Side-chain replacements in a minibinder against a DNA repair methyltransferase

The target is methylated-DNA--protein-cysteine methyltransferase from Alphaproteobacteria.

Target sequence: MNVCITWFSLPSPVGVLTVYAINNALSALEWGRAPKCKKKPAKVLSGAYEQLEAYFTHKRRHFDLNLAPAGTQFQISVWKAIDKVPYGETRTYGYIAKKLKSSARAVGTACAYNPLPIIIPCHRILGSGGQMTGYSGGAGVETKAQLLHLEGVNLV

Starting binder sequence: MFVLMFDLKTVSSLFDFLEEFVEFAKEVIEKNPDEEKAEARLRDRSGKKDFKFVFTREGDKWKAKAFINGHEFFEIEAENSEDLDDFDIDVER

The predicted pose of the binder on its target:
């Protein structure tokens, strides 16, 4: 009757990642290793493991996973817009903001609150002029640069 | 009536948050039989995430909600502390 929370940890080129599922939907990804989950992992986590490994080994460019990120309606609209940015491409915060009739600052804040980084590709959103103005995951801007480099985006 | 747990704890991961949730829930259920509501707040190490637990008595049951940055992450129901065993978090040996 109650909710089921499971997780796994995965090493990656950008550090150890831990992915959490609630009732067979991905709810959070964070950096750092968690103790092994005692419960049998949800089926979506097996998919996440395979797809993340494939992403980091250049065998997959997009994720096809059941996601349930929690947030305001505005945050969810931002994350959905970000999810449409293709692998190896970038958009500005202003571009996203214009589509949502909002501001680049508001979009940037929503990006910082992204509960599923990498899978919802907020690393593909840059400041005007192509500036990497921040990243809340891993080693910050350095991790954002690593993800973009992995995707073939030229970094200056 | 609120029992507000002071912000004594900084958690470094969602796993640590889940552990604190279970421990706080058991304490509320076991030690506060006459309370109708309890609340606790925690912060992550970065200071960018707010975690909140809200426990509300509904008849013979507690409804326990966990929030991250003001948004419900999950909700469980428990009549007694043993009902939290399905939610119990254990580390691998």
């Amino acid at each position: 009757m109650n909710v089921c929370i499971t997780w796994f940890s995965l090493p990656s080129p950008v550090g150890v990642l831990t992915v959490y599922a609630i009732n067979n939907a991905l709810s959070a990804l964070e950096w750092g290793r968690a103790p092994k989950c005692k419960k049998k992992p949800a089926k979506v986590l097996s998919g996440a493991y395979e797809q993340l490994e494939a992403y980091f080994t250049h065998k997959r460019r997009h994720f096809d996973l059941n996601l349930a990120p929690a947030g305001t309606q505005f945050q969810i609209s931002v994350w959905k817009a970000i999810d449409k940015v293709p692998y190896g491409e970038t958009r500005t915060y202003g571009y996203i903001a214009k589509k949502l009739k909002s501001s680049a600052r508001a979009v940037g804040t929503a990006c910082a609150y992204n509960p599923l980084p990498i899978i919802i590709p907020c690393h593909r959103i840059l400041g005007s002029g192509g500036q990497m103005t921040g990243y809340s995951g891993g080693a910050g801007v350095e991790t954002k640069a690593q993800l973009l480099h992995l995707e073939g985006v030229n970094l200056v | 009536m609120f029992v507000l747990m002071f912000d004594l704890k900084t958690v470094s991961s969602l796993f640590d948050f889940l552990e604190e949730f279970v421990e706080f829930a058991k304490e509320v259920i076991e030690k506060n039989p006459d309370e109708e509501k309890a609340e606790a707040r925690l912060r992550d190490r970065s200071g960018k995430k707010d975690f909140k637990f809200v426990f509300t008595r509904e008849g013979d049951k507690w409804k326990a909600k966990a929030f991250i940055n003001g948004h419900e992450f999950f909700e469980i129901e428990a009549e007694n502390s043993e009902d939290l065993d399905d939610f119990d978090i254990d580390v691998e040996r």

Every structure and outcome here is a computed view of the interface, and none is a laboratory measurement.

The first step changes binder serine 13 to tryptophan, histidine 71 to asparagine and phenylalanine 73 to methionine. Ser13 grazes target Glu30. His71, on a strand, rests against target Ala70, Gly71 and Thr72 and hydrogen-bonds to the Thr72 backbone, while Phe73 lies on target Ile22 and Ser27. The replacements are predicted to weaken binding greatly, and the starting sequence remains the working design. No reliable pose emerges. Crowding by tryptophan or loss of the flat ring at 73 could be responsible.

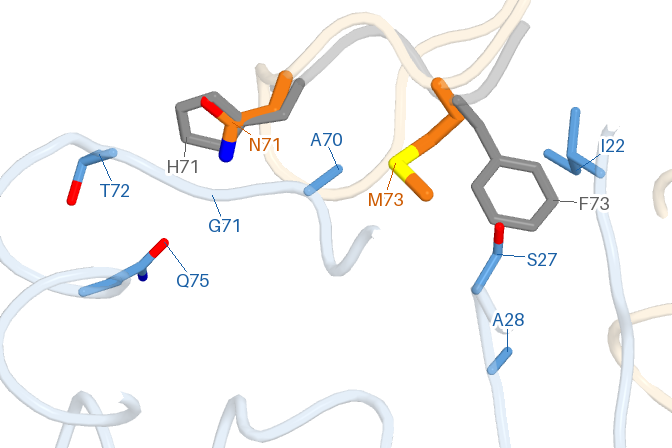
Histidine 71 to asparagine and phenylalanine 73 to methionine, overlaid on the earlier pose near target Ile22, Ser27 and Ala70 to Thr72, with old side chains gray, new ones orange and target residues blue. Each close-up shows one of several predicted models, with close polar atoms joined by dashes; only those that persist from model to model count as bonds in the text.

Step two changes phenylalanine 15 to leucine, asparagine 69 to alanine and aspartate 90 to glutamate. Phe15, in the binder's first helix, meets target Trp7, Ala34 and Pro35, and its backbone bonds to target Tyr20. Asn69 touches target Tyr113, and Asp90 brushes target Lys38. Predicted binding trails that of the working design by far, and the variant is dropped. Its placement is uncertain. Leucine may fill the space between tryptophan and proline less well than a ring does, though it is not tested alone.

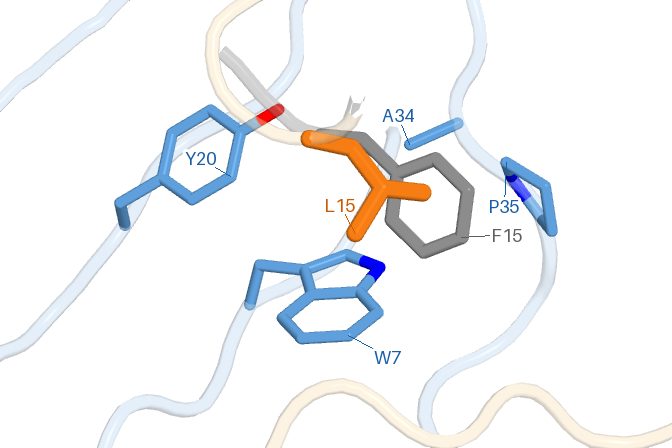
Phenylalanine 15 to leucine, with target Trp7, Tyr20, Ala34 and Pro35.

Step three changes leucine 18 to threonine. Leu18 extends from the same helix onto target Ile5 and Tyr20. Computed affinity declines, so leucine stays. The variant has no dependable pose, probably because a short, partly polar side chain cannot cover this hydrophobic patch.

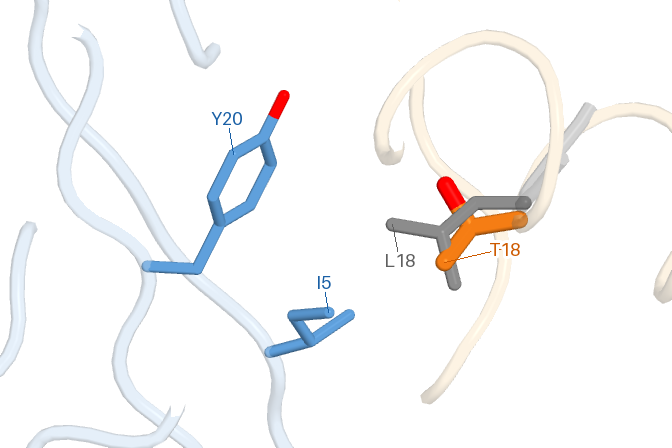
Leucine 18 to threonine, with target Ile5 and Tyr20.

Step four changes histidine 71 to asparagine and arginine 93 to glutamine. His71 lies along the target loop from Ala70 to Thr72, while Arg93 has no lasting contact. The pair is predicted to strengthen binding, and both enter the working design. Asn71 keeps the contacts with target Ala70 and Gly71 and the bond to the Thr72 backbone, and adds a hydrogen bond to target Gln75. An amide can both donate and accept hydrogen bonds, which plausibly suits this site. Gln93 stays clear of the target, although its share cannot be separated. The result suggests that asparagine was not the main difficulty in step one.

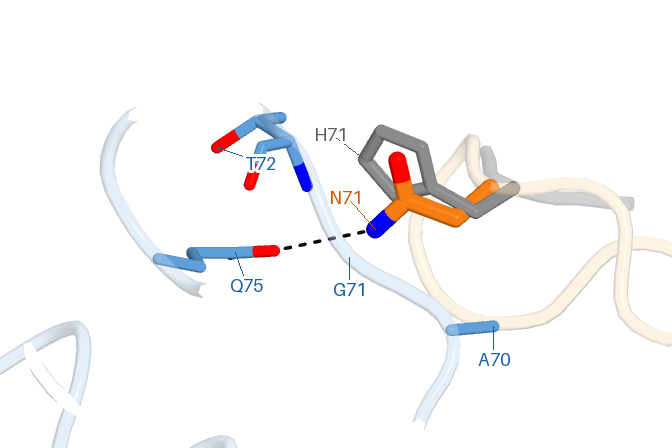
Histidine 71 to asparagine, with target Ala70, Gly71, Thr72 and Gln75.

Step five changes phenylalanine 74 to lysine and glutamate 77 to aspartate. Phe74 covers target Val3, Ile5 and Ile22, and the Glu77 backbone bonds to target Asn2. Modelled binding falls far behind that of the working design, and neither replacement is kept. No trustworthy pose is found. Burying a charge among aliphatic side chains is the likelier cost, since aspartate retains the backbone groups used at 77.

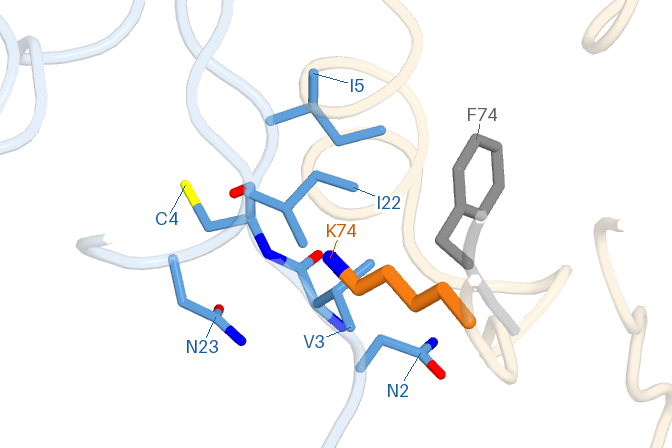
Phenylalanine 74 to lysine, overlaid on the earlier pose near target Val3, Ile5 and Ile22.

Step six changes leucine 14 to tyrosine, asparagine 71 to phenylalanine and valine 91 to aspartate. Leu14 contacts target Tyr20 and bonds through its backbone to target Glu30. Asn71 bonds to target Thr72 and Gln75, and Val91 leans on target Pro35. Expected affinity drops, and the variant is set aside. Tyr14 reaches more of the target, including Ala28, but Phe71 makes no hydrogen bonds, Asp91 scarcely meets Pro35, and binder Phe74 leaves target Ile22. These losses may outweigh the added surface, which includes a contact between binder Lys48 and target Ser136.

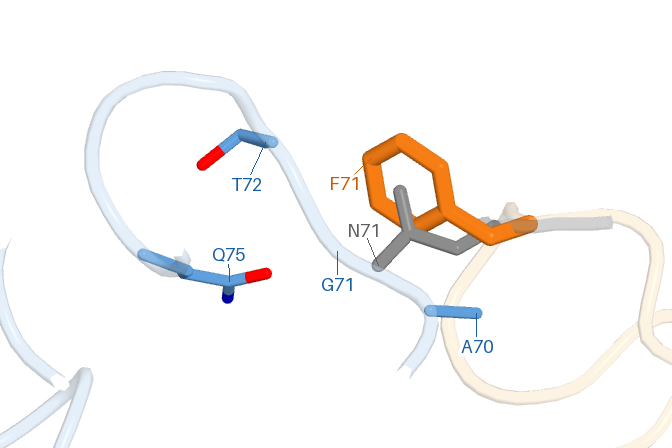
Asparagine 71 to phenylalanine, with target Ala70, Gly71, Thr72 and Gln75.

Step seven changes aspartate 90 to asparagine. In the working design, this loop residue lies against target Lys38 and shares a backbone hydrogen bond with it. The replacement is predicted to leave binding about as it is, and aspartate is retained. Asn90 still touches Lys38 without the bond, so neither that bond nor the charge seems essential.

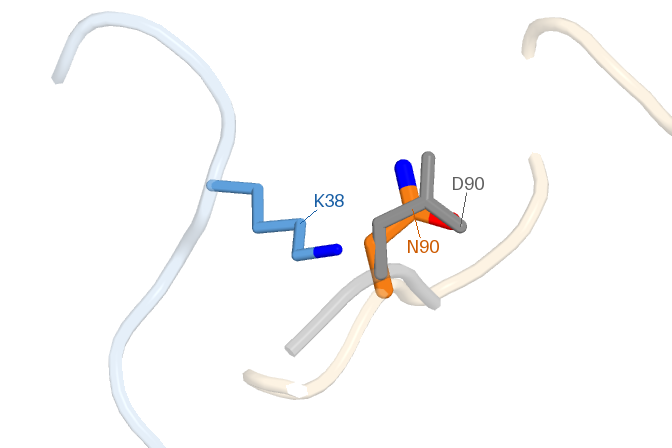
Aspartate 90 to asparagine, with target Lys38.

Step eight changes lysine 49 to arginine. Lys49 sits in a binder loop with no persistent target contact. Predicted binding surpasses that of the working design, and arginine is carried forward. Arg49 forms a salt bridge with target Glu30, while neighboring binder Lys48 settles against target Ser136 and bonds to its backbone. Because the charge is unchanged, the gain probably comes from the reach and geometry of the guanidinium group, which pairs well with a carboxylate.

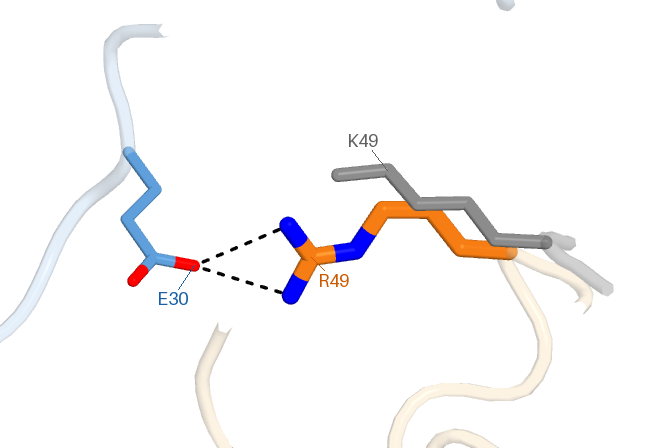
Lysine 49 to arginine, with target Glu30.

Step nine changes lysine 48 to asparagine, at the residue bonded to the backbone of target Ser136. Computed affinity shows no real departure from the working design, which keeps lysine. Asn48 only skims target Tyr113 and Ser136. The lysine's hydrogen bond apparently contributes little, which points to the salt bridge as the main benefit of step eight.

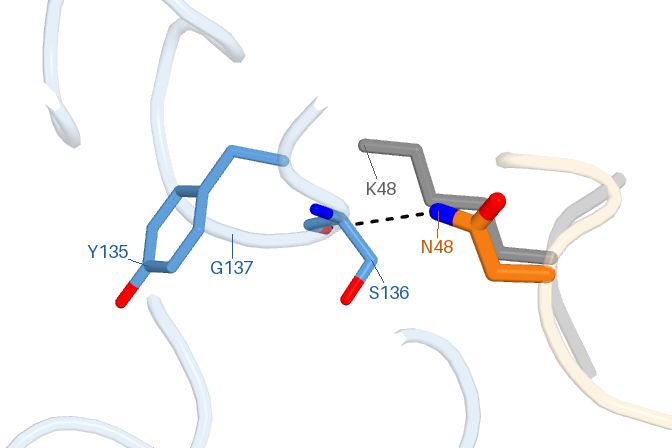
Lysine 48 to asparagine, with target Tyr135, Ser136 and Gly137.

Step ten changes asparagine 69 to phenylalanine, in the binder loop that touches target Tyr113. The replacement is predicted to weaken binding and is not adopted. Phe69 still meets Tyr113, but binder Lys48 loses its hold on target Ser136. Since that hold seemed dispensable in step nine, the contacts do not fully explain the decline.

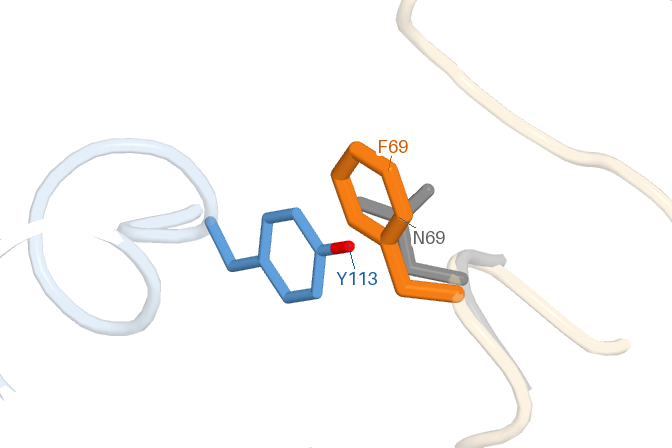
Asparagine 69 to phenylalanine, with target Tyr113.

Step eleven changes phenylalanine 73 to leucine and aspartate 90 to asparagine. Phe73 now spans target Ile22, Ser27 and Ala28, and Asp90 adjoins target Lys38. Modelled binding resembles that of the working design, which stays unchanged. Leu73 contacts only Ile22, and Asn90 hardly reaches Lys38. Binder Ile76 gains target Val3, and the backbone of binder Asp86 bonds to target Lys39. Covering Ile22 may be enough at position 73, or these gains may offset the smaller side chain.

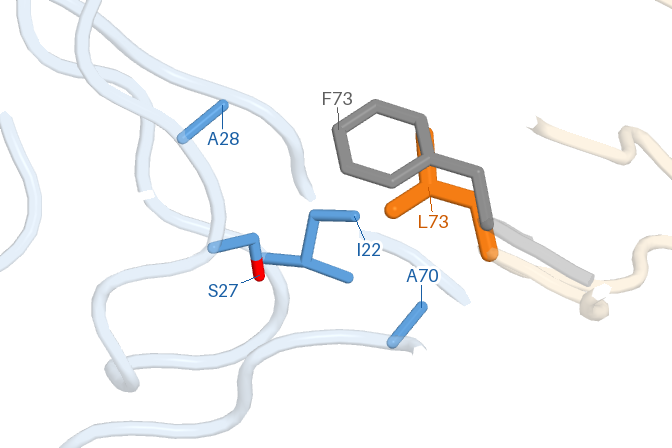
Phenylalanine 73 to leucine, with target Ile22, Ser27, Ala28 and Ala70.

Step twelve changes phenylalanine 73 to aspartate and phenylalanine 87 to aspartate. The first ring covers target Ile22, Ser27 and Ala28, and the second, in the binder's second helix, rests on target Ile5. Expected affinity declines steeply, and both rings stay. The variant cannot be placed with confidence. Carboxylates are costly to strip of water, and these isoleucines offer nothing in return, so either replacement could account for the loss.

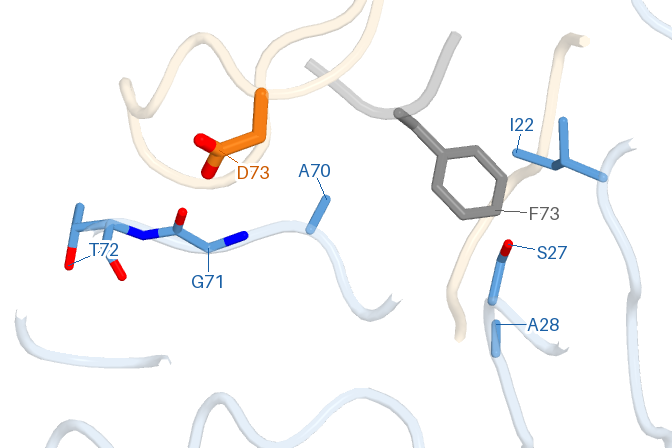
Phenylalanine 73 to aspartate, overlaid on the earlier pose near target Ile22, Ser27 and Ala28.

Step thirteen changes glutamate 75 to proline. Glu75 belongs to the binder's interface strand but only grazes target Val3. Proline is predicted to weaken binding severely and is discarded. Its own contact is similarly faint, yet binder Phe74 loses target Val3, and binder Ile76 and Glu77 lose target Asn2. Proline restricts the backbone and lacks an amide hydrogen, so it probably distorts the strand that positions these neighbors.

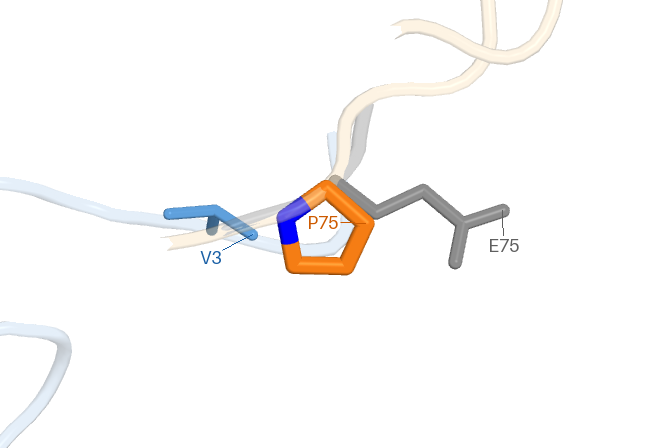
Glutamate 75 to proline, with target Val3.

Step fourteen changes aspartate 44 to asparagine, aspartate 86 to glutamate and aspartate 88 to glycine. Only Asp88 meets the target, lightly, at Lys39. Predicted binding trails that of the working design, and none is kept. Asn44 stays out of contact, the Glu86 backbone bonds to target Lys39, and Gly88 brushes target Ile5, Trp7 and Lys39. These contacts give no clear reason for the decline.

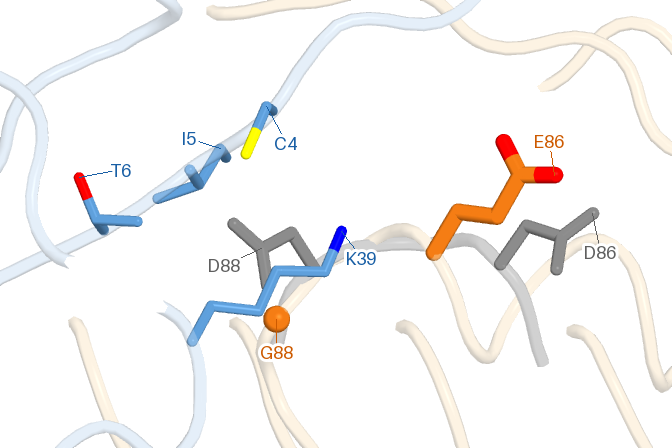
Aspartate 88 to glycine and aspartate 86 to glutamate, with target Cys4, Ile5, Thr6 and Lys39.

Step fifteen changes leucine 18 to valine and aspartate 88 to glycine. Leu18 spans target Ile5 and Tyr20, and Asp88 grazes target Lys39. Computed affinity falls, leaving the working design in place. Val18 keeps Ile5 but loses Tyr20, while Gly88 makes only faint contacts. Glycine may contribute, but the parallel with threonine suggests that position 18 needs leucine's reach as well as its hydrophobicity.

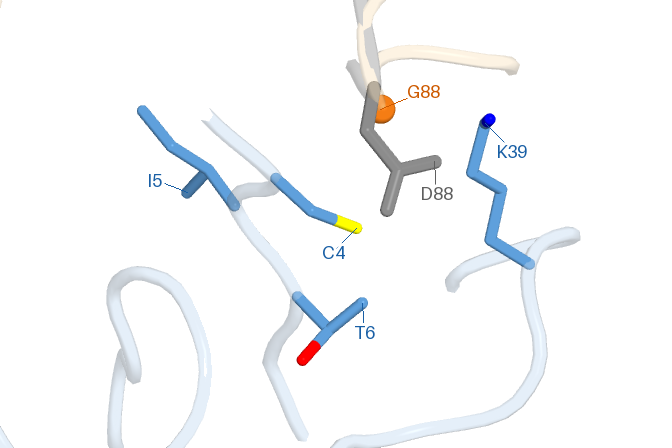
Aspartate 88 to glycine, with target Cys4, Ile5, Thr6 and Lys39.

Step sixteen changes phenylalanine 74 to histidine, over target Val3, Ile5 and Ile22. The replacement is predicted to weaken binding sharply, so phenylalanine remains. His74 touches the same residues. Elsewhere, binder Val91 leaves target Pro35, binder Phe73 gains target Ile5, and binder Asp90 forms a salt bridge with target Lys38. The likely penalty is burial of polar ring nitrogens against a nonpolar surface, consistent with the lysine variant.

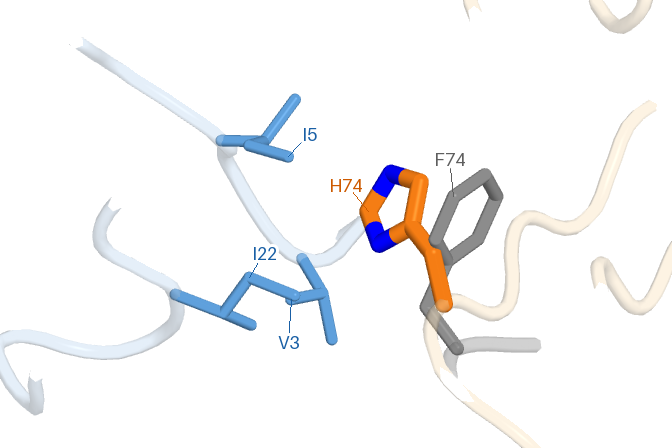
Phenylalanine 74 to histidine, with target Val3, Ile5 and Ile22.

Step seventeen changes lysine 48 to histidine, where the lysine touches target Ser136 and bonds to its backbone. Modelled binding is comparable to that of the working design, and lysine stays. His48 rests on Ser136 without the hydrogen bond, again suggesting a tolerant position.

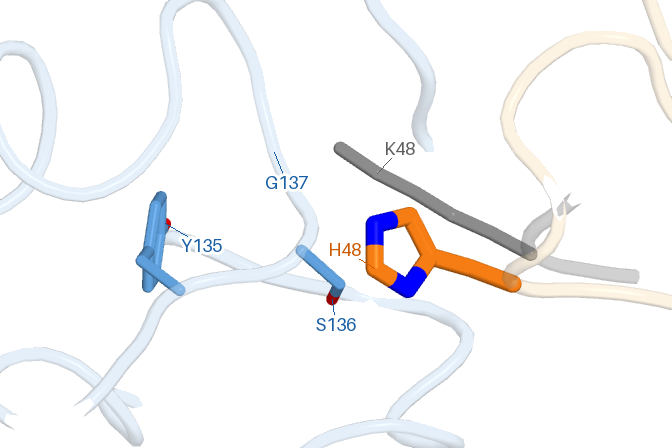
Lysine 48 to histidine, with target Tyr135, Ser136 and Gly137.

Step eighteen changes glutamate 77 to leucine, phenylalanine 87 to methionine and aspartate 88 to glycine. The Glu77 backbone bonds to target Asn2, Phe87 lies on target Ile5, and Asp88 brushes target Lys39. Expected affinity improves, and all are adopted. Leu77 preserves the bond to Asn2, Met87 forms a backbone-to-backbone hydrogen bond with Ile5, and Gly88 lightly meets target Ile5, Trp7 and Lys39. The backbones of binder Asp83 and Asp85 bond to target Asn2 and Lys39 respectively, and binder Leu14 gains packing on target Glu30, while binder Val91 releases target Pro35. The segment seems to settle against the edge of the target's strand. No single replacement can be credited, especially as Gly88 also appeared in two variants with weaker predicted binding.

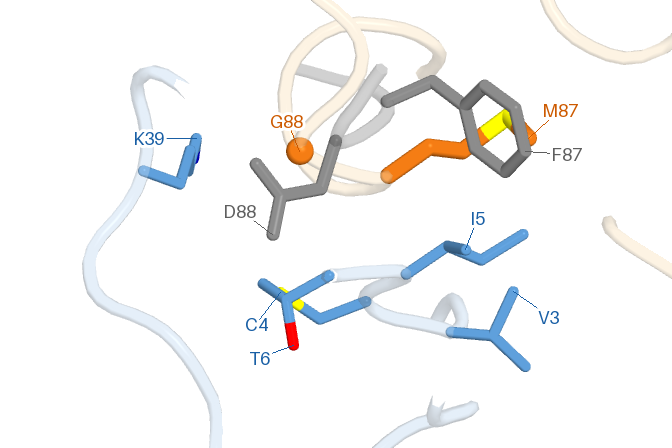
Phenylalanine 87 to methionine and aspartate 88 to glycine, with target Val3 to Thr6 and Lys39.

This variant is the best overall, with a confidently modelled interface and predicted binding far stronger than at the start. It carries Arg49, Asn71, Leu77, Met87, Gly88 and Gln93.

Final binder sequence: MFVLMFDLKTVSSLFDFLEEFVEFAKEVIEKNPDEEKAEARLRDRSGKRDFKFVFTREGDKWKAKAFINGNEFFEILAENSEDLDDMGIDVEQ

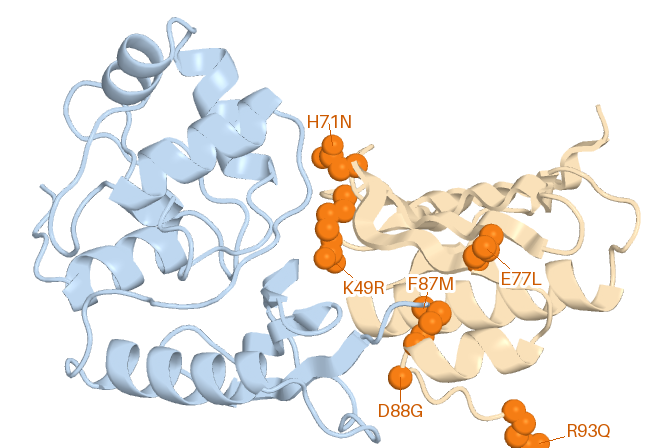
The whole final complex, with the target pale blue, the binder pale orange and side chains that differ from the start as orange spheres.

The predictions favor a binder that covers the target's strand residues Val3, Ile5, Trp7, Tyr20 and Ile22 with sizeable nonpolar side chains. Binder Phe74 and Leu18 have the clearest support, with Phe15 a likely partner and either phenylalanine or leucine serving at 73. Around this core they favor arginine at 49 for target Glu30, a small amide at 71 for target Gln75, and a backbone near 77 and from 83 to 87 that can bond to target Asn2, Ile5 and Lys39. Binder positions 48 and 90 tolerate the polar alternatives tried singly. The predictions disfavor polar or charged groups over the hydrophobic patch, shorter side chains at 18, phenylalanine at 69 and possibly 71, and proline within the interface strand.